Mutating a minibinder against a STAS domain-containing protein

Target sequence: MTTKLAVRNPGVLELIGNVDRDTVPELWKNIQSVNFDLPEMELALDKVKRFDSAGLVMLIHLLEHAKNRKCHIMLSFVPDELKILFQLYNVESVIEKHI

Starting binder, 83 residues: MEELEEALENFIDNPEEAAFQFLEALLNVLREEGVSEEEADQILAVYIRFYLAMRKAPPSSRRRLLRRYLRRMRRLFRAFRRR

The predicted pose of the binder on its target:
């Protein structure tokens, strides 16, 4: 299974595969190739197989990266396991603007 | 660990840009150190709190926050080492 960030549709990005400690370093490098030139984009999570704490940290940095380019990301299809991580790491106040 | 401390100096001037580059370095060090899943979770939890604090802090507070984070991170890595 290849982990990637891809364009699903105009204005819609998707994460695919495992988003965890093992896959995030390469995935994060590839973020630079993604264009965040719209004022709002969707990030679909329905094809993510696994999130861990590294995946959560990467997600927060991705939201911040897009915001710096004046692109607000809205998350869709947020898995229950990721919602648990939001609570565990006390980042609900950061994430609530993106759900 | 020492390479991470040098990379963390970049947070003083521009936390957002520094964070963009730092995440890969941090995860690579965690892999090289062979830390357990639980140990990685501890490091990452402390890191995200540091980042969120740095994001909100006035520039004058950044060095104090960095020093506090470095002390905690060093303590955690010491606890993980086998001797």
């Amino acid at each position: 299974m290849t982990t990637k960030l891809a364009v699903r549709n105009p204005g819609v990005l998707e994460l695919i595969g495992n988003v965890d400690r093992d896959t995030v370093p390469e995935l994060w490098k590839n973020i630079q190739s993604v264009n965040f030139d719209l004022p709002e984009m969707e990030l679909a999570l329905d094809k993510v197989k696994r999130f861990d704490s590294a995946g959560l940290v990467m997600l927060i940095h991705l939201l911040e990266h897009a915001k710096n380019r004046k692109c607000h990301i809205m998350l869709s299809f947020v898995p229950d396991e990721l919602k648990i991580l939001f609570q565990l790491y006390n980042v609900e106040s950061v994430i609530e603007k993106h759900i | 660990m020492e390479e991470l401390e040098e990379a963390l100096e970049n947070f003083i001037d521009n936390p957002e840009e520094a964070a963009f580059q730092f995440l890969e370095a941090l995860l690579n060090v965690l892999r090289e150190e062979g830390v357990s899943e639980e140990e990685a979770d501890q490091i990452l939890a402390v890191y995200i709190r540091f980042y969120l604090a740095m994001r909100k802090a006035p520039p004058s507070s950044r060095r104090r926050l960095l020093r506090r984070y470095l002390r905690r991170m060093r303590r955690l890595f010491r606890a993980f080492r086998r001797r």

The site on this STAS domain-containing protein is mostly helical. The target offers nonpolar V24, P25, W28, A54, V57, M58, I60, V91 and V94, along with S53, H61, Y89 and charged residues such as R21, R50 and E64. The binder meets it mainly with helices 2 and 3. All structures and outcomes here are computed, with no experiment behind them. Each trial mutates the parent sequence, meaning the best design so far, and is compared with it.

1. A19V/I48L. Binder A19, in helix 2, grazes the target's W28 and H61, while I48, in helix 3, rests on V57 and I60. The pair likely makes the binder neither tighter nor looser. V19 meets W28 and H61 more fully, and L48 trades V57 for Y89 and V91. Binder L23 loses H61, so gains and losses may cancel. The parent sequence stays.

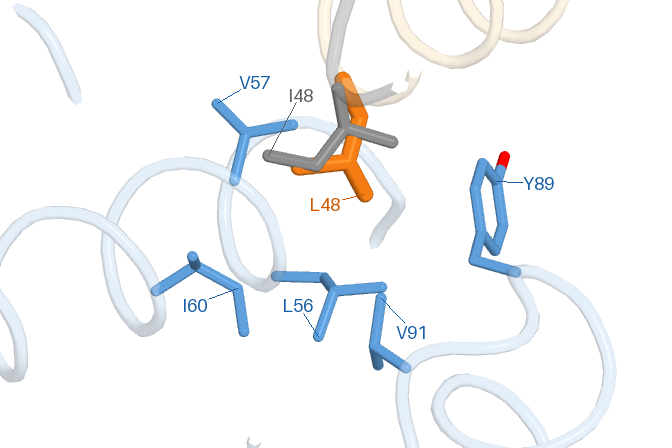
I48L near target V57, I60, Y89 and V91, with the old side chain gray, the new one orange and target residues blue. The close-ups each come from a single predicted structure, whose polar contacts are dashed; a bond that most other predictions lack is treated as absent in the text.

2. A40R. Binder A40, in helix 3, lies against the target's R21. The predicted verdict is an equivalent binder, so the mutation is not kept. R40 still touches R21 but brings like charges together. Arginine is long and flexible, which may let it limit the repulsion.

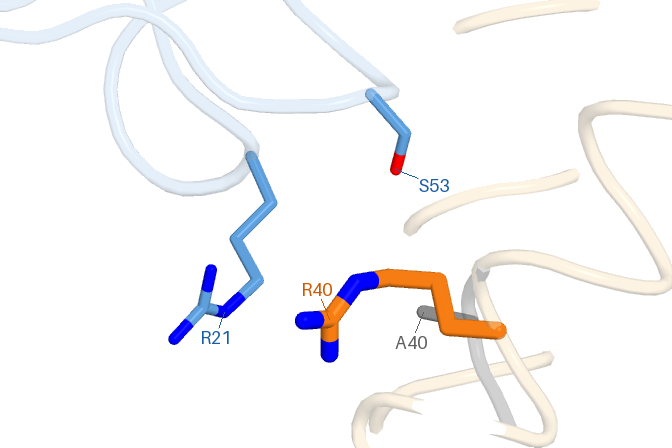
A40R with target R21 and S53.

3. Y51M. Binder Y51, in helix 3, leans on the target's H61. Methionine leaves the modelled hold on the target looser and is dropped. M51 reaches I60 as well as H61, while binder I48 shifts from I60 to Y89. A flat ring may suit the histidine better than a flexible chain does.

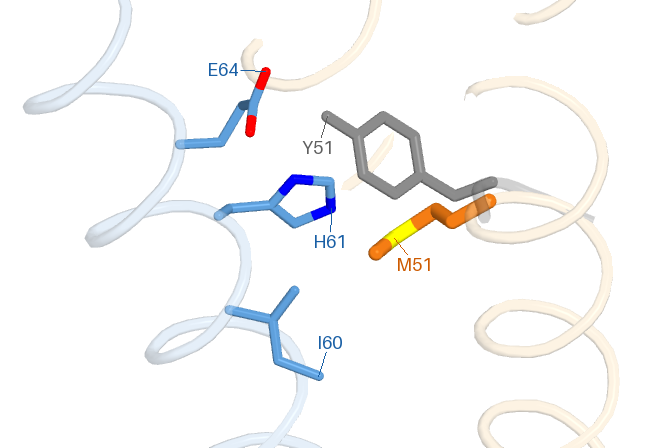
Y51M with target I60, H61 and E64.

4. A19L. Binder A19 has only glancing contact with the target's W28 and H61. Introducing leucine is expected to lower binding, so alanine stays. L19 meets H61, but binder F20 loses its backbone hydrogen bond to W28 and its contact with Q32, and binder L23 loses M58. The extra bulk probably nudges helix 2 out of place.

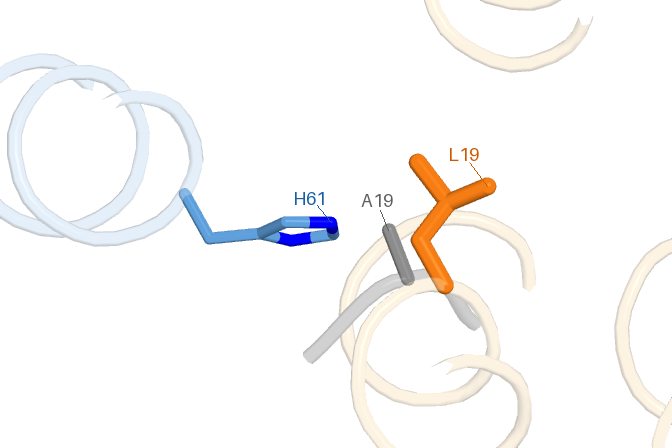
A19L with target H61.

5. R55E. Binder R55, in helix 3, forms a salt bridge with the target's E64. Against the parent sequence, the charge reversal likely ties on binding and is not adopted. E55 sits close to E64, acid beside acid. That this costs nothing evident suggests the bridge contributes little, perhaps because water screens the charges.

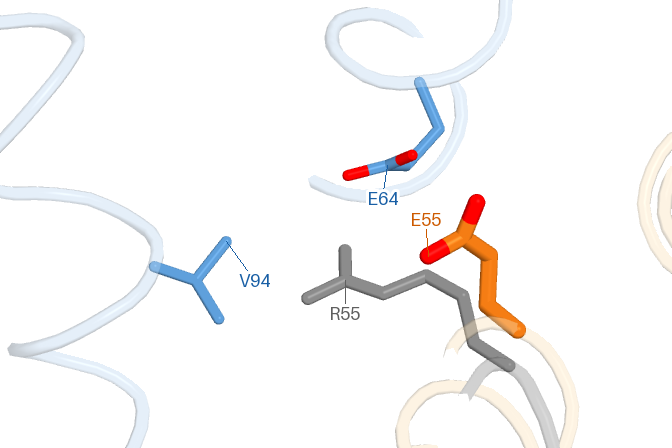
R55E with target E64 and V94.

6. D41E/I48V. In helix 3, binder D41 hydrogen-bonds to the target's S53, and I48 covers V57 and I60. With both mutations, predicted affinity is lowered, and neither is kept. E41 touches S53 without that hydrogen bond and makes a backbone hydrogen bond with Y89. V48 contacts V57 and Y89 but leaves I60. Either the lost bond or the shorter nonpolar side chain could be responsible.

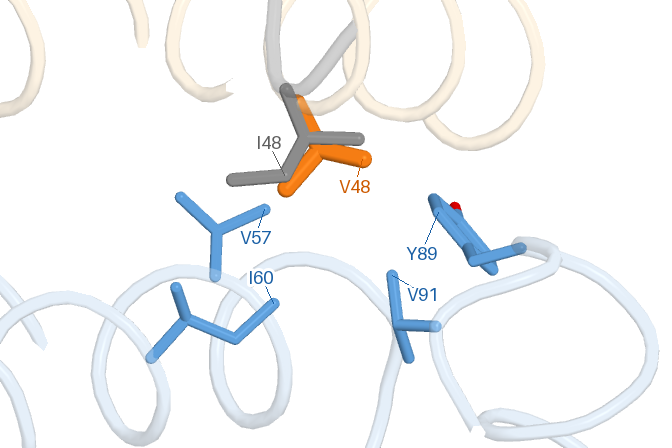
I48V with target V57, I60, Y89 and V91.

7. N28L. Binder N28, in helix 2, just brushes the target's P25. Leucine likely makes binding neither tighter nor looser, and the parent sequence is unchanged. L28 finds no lasting contact with the target, so its nonpolar surface presumably has nothing to cover.

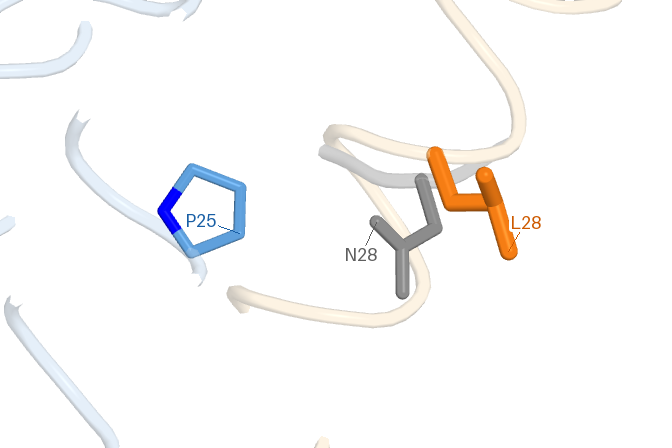
N28L with target P25.

8. L44F/A45V. In helix 3, binder L44 sits against the target's S53, A54 and V57, and A45 against Y89. The computed verdict is an impaired binder, and the pair is discarded. Both larger residues keep the same partners, but in helix 2, L23 loses the target's M58, E24 loses its packing against K29, and L27 loses A54. Added bulk at one or both positions may prop the binder away from the surface.

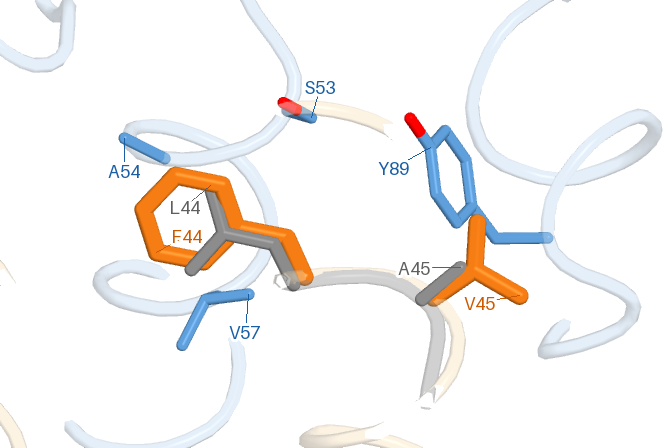
L44F/A45V with target S53, A54, V57 and Y89.

9. L52G. Binder L52, in helix 3, touches the target's V94. Glycine leaves the predicted grip looser, so leucine remains. G52 has no persistent target contact. Besides removing a nonpolar side chain, glycine tends to destabilize helices, and either effect could matter.

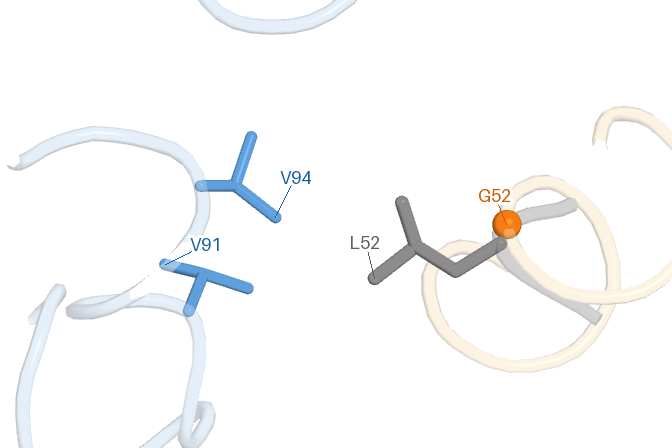
L52G with target V91 and V94.

10. R55Y. Binder R55 pairs with the target's E64 through a salt bridge. Introducing tyrosine is predicted to lower binding, and it is not kept. Y55 lies against E64 and hydrogen-bonds to it, so the contacts don't explain the result. Since glutamate is tolerated here, the rigid ring is a likelier cause than the missing positive charge.

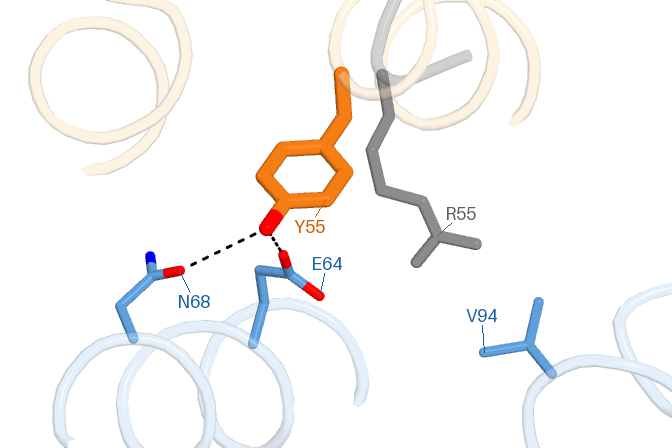
R55Y with target E64, N68 and V94.

11. E24I/I43A. Binder E24, in helix 2, touches the target's P25 and forms a salt bridge with K29, while I43, in helix 3, has no regular target contact. The pair likely wins on binding and becomes the parent sequence. I24 gives up K29 and lies against P25 and W28, and A43 remains off the interface. Binder F20 gains M58 and H61 while losing Q32 and its backbone hydrogen bond to W28. Covering the proline and tryptophan rings with a nonpolar residue is a plausible benefit, but an indirect contribution from I43A cannot be excluded.

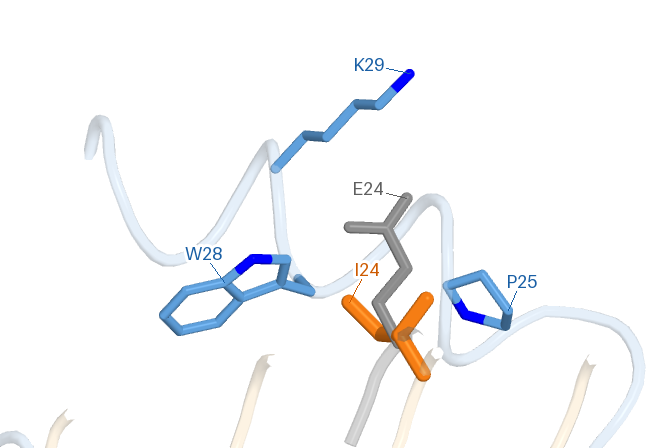
E24I with target P25, W28 and K29.

12. F20M. Binder F20, in helix 2, now contacts the target's W28, I31, M58, H61, L62 and H65. With methionine, predicted affinity is raised, and the mutation is carried forward. M20 touches only W28, M58 and H61. A flexible nonpolar chain may fit among these more comfortably than a phenyl ring, so touching more residues need not mean fitting better.

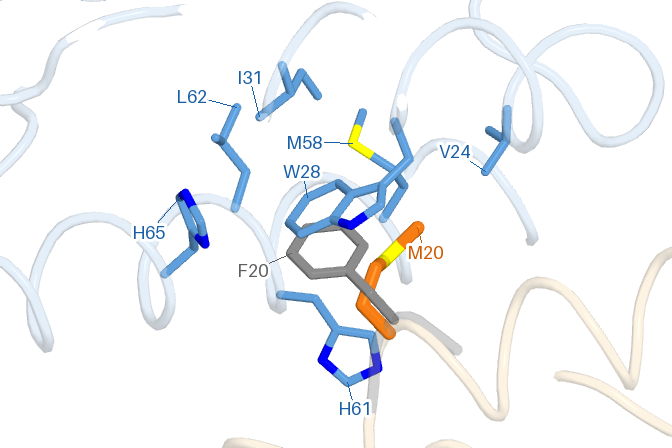
F20M with target W28, I31, M58, H61, L62 and H65.

13. V35K/D41S. Binder V35, in the loop between helices 2 and 3, makes a backbone hydrogen bond with the target's R21, and D41 hydrogen-bonds to S53. The pair likely gives a binder neither tighter nor looser and is not retained. K35 preserves the R21 bond, as a backbone interaction allows. S41 keeps the S53 bond and adds a backbone hydrogen bond with Y89, suggesting that position 41 can do without a charge.

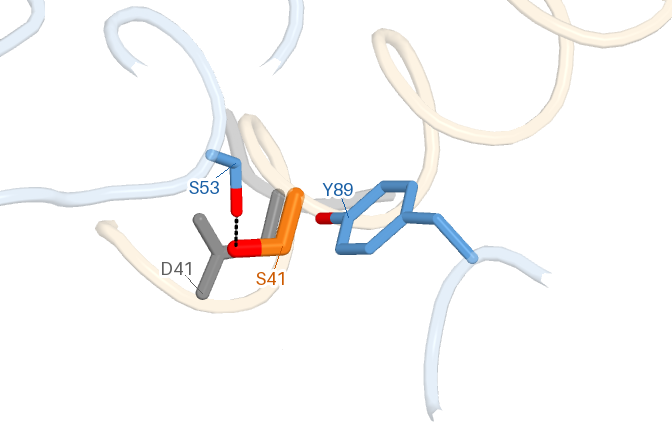
D41S with target S53 and Y89.

14. M20W/A40I. Binder M20 nestles among the target's W28, M58 and H61, and A40 adjoins R21. The modelled verdict is an equivalent binder, so the parent sequence stands. W20 and I40 keep those partners. Binder E16 gains polar interactions with H65, N68 and R69, while L27 loses P25 and E37 loses its salt bridge to R50. These shifts may offset each other, and position 20 apparently has room for a large ring.

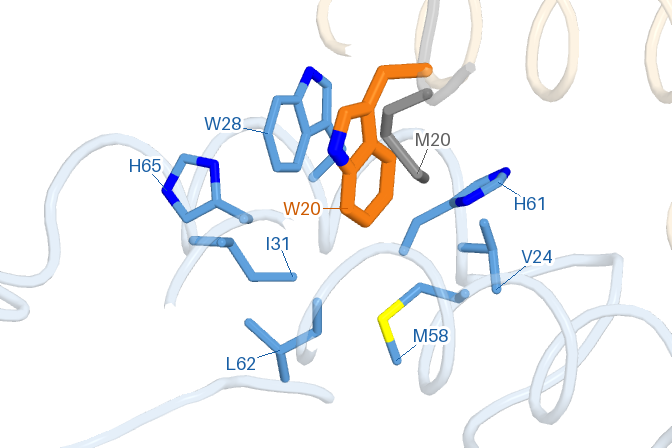
M20W with target W28, M58 and H61 among the surrounding residues.

15. A19P. Binder A19, near the start of helix 2, now rests against the target's H61. Proline leaves the computed hold tighter and joins the parent sequence. P19 keeps H61, and binder I48 gains Y89. Proline is often accommodated in a helix's first turn, where it may steady the backbone without projecting as far as leucine.

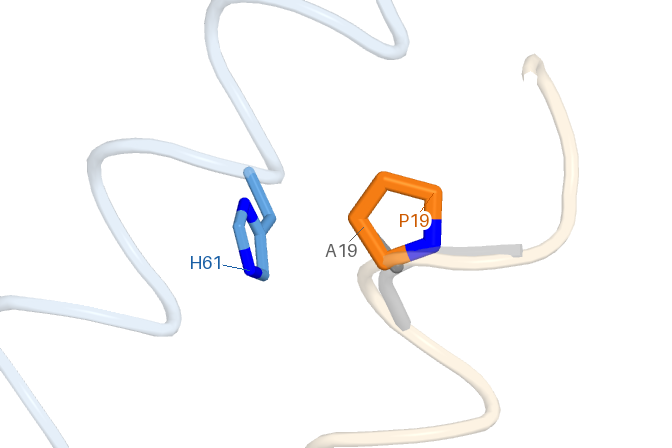
A19P with target H61.

16. M20Y. Binder M20 contacts the target's W28, M58 and H61. Introducing tyrosine is expected to lower binding sharply, so methionine stays. Y20 retains W28 and H61 but loses M58, while binder P19 loses H61 and I48 loses Y89. Size alone is an unlikely cause, given the tryptophan variant. The hydroxyl may be poorly suited to this largely nonpolar spot.

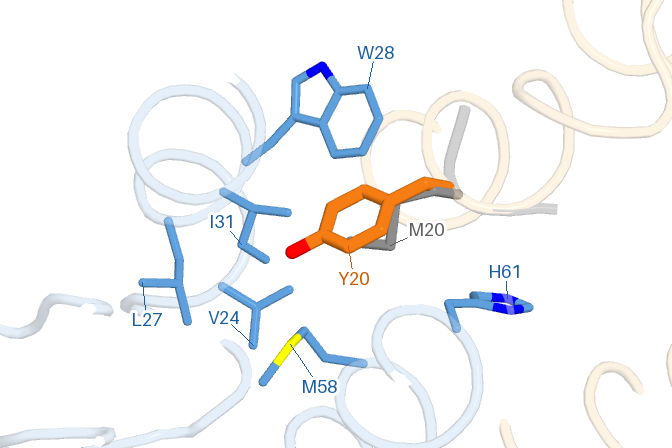
M20Y with target W28, I31, M58 and H61.

17. L27I. Binder L27, in helix 2, touches the target's R21, V24, P25 and A54. Against the parent sequence, isoleucine likely ties on binding and is not taken up. I27 reaches the same residues, so this patch seems to accept either branching pattern.

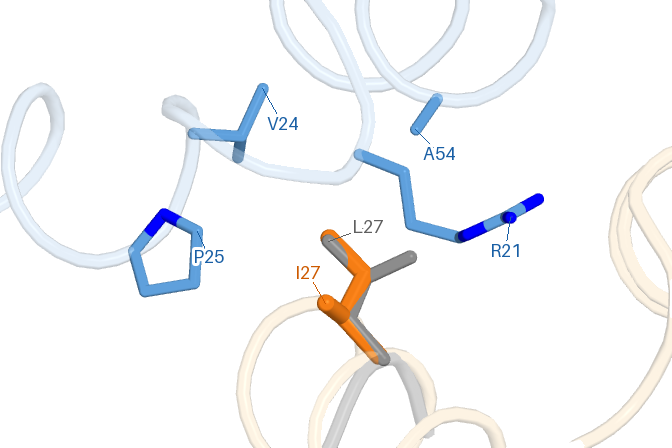
L27I with target R21, V24, P25 and A54.

18. M20N/I24Q. Binder M20 lies against the target's W28, M58 and H61, and I24 against P25 and W28. With both replaced, predicted affinity is greatly lowered, and the pair is rejected. N20 keeps only W28, Q24 keeps only P25, and binder L27 loses A54. Polar amides probably cover this nonpolar surface poorly, though the trial cannot divide the loss between them.

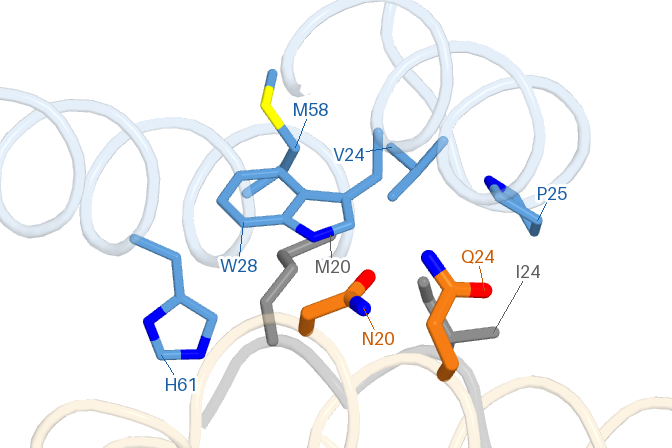
M20N/I24Q with target P25, W28, M58 and H61.

The best design overall comes from trial 15 and carries A19P/F20M/E24I/I43A. It is predicted to bind far better than the starting binder, and its interface is modelled with confidence.

Final sequence: MEELEEALENFIDNPEEAPMQFLIALLNVLREEGVSEEEADQALAVYIRFYLAMRKAPPSSRRRLLRRYLRRMRRLFRAFRRR

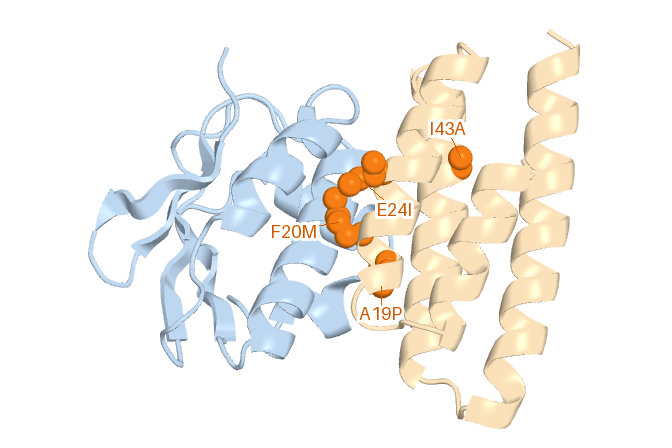
The final complex, with the target pale blue, the binder pale orange and side chains that differ from the start as orange spheres.

The predictions favor a well-fitted nonpolar face on binder helix 2. That means methionine at 20 against the target's W28, M58 and H61, with L23 against V57, M58 and H61, and leucine or isoleucine at 27 over V24, P25 and A54. Isoleucine at 24 covers P25 and W28, although its gain is seen only together with I43A. At 19, beside the target's H61, proline is preferred.

On binder helix 3, the models favor retaining L44 against the target's S53 and A54, a small A45 by Y89, I48 over V57 and I60, tyrosine at 51 against H61, and leucine over glycine at 52. Binder Y47 also hydrogen-bonds to H61 but is untested. A short hydrogen-bonding residue at 41 appears to suit the target's S53, while charge at binder positions 40 and 55 seems to matter little.

Above all, the predictions argue against tyrosine at binder position 20 and polar amides at 20 and 24 together. They also disfavor leucine at 19, methionine at 51, tyrosine at 55, joint enlargement of 44 and 45, and the D41E/I48V pair.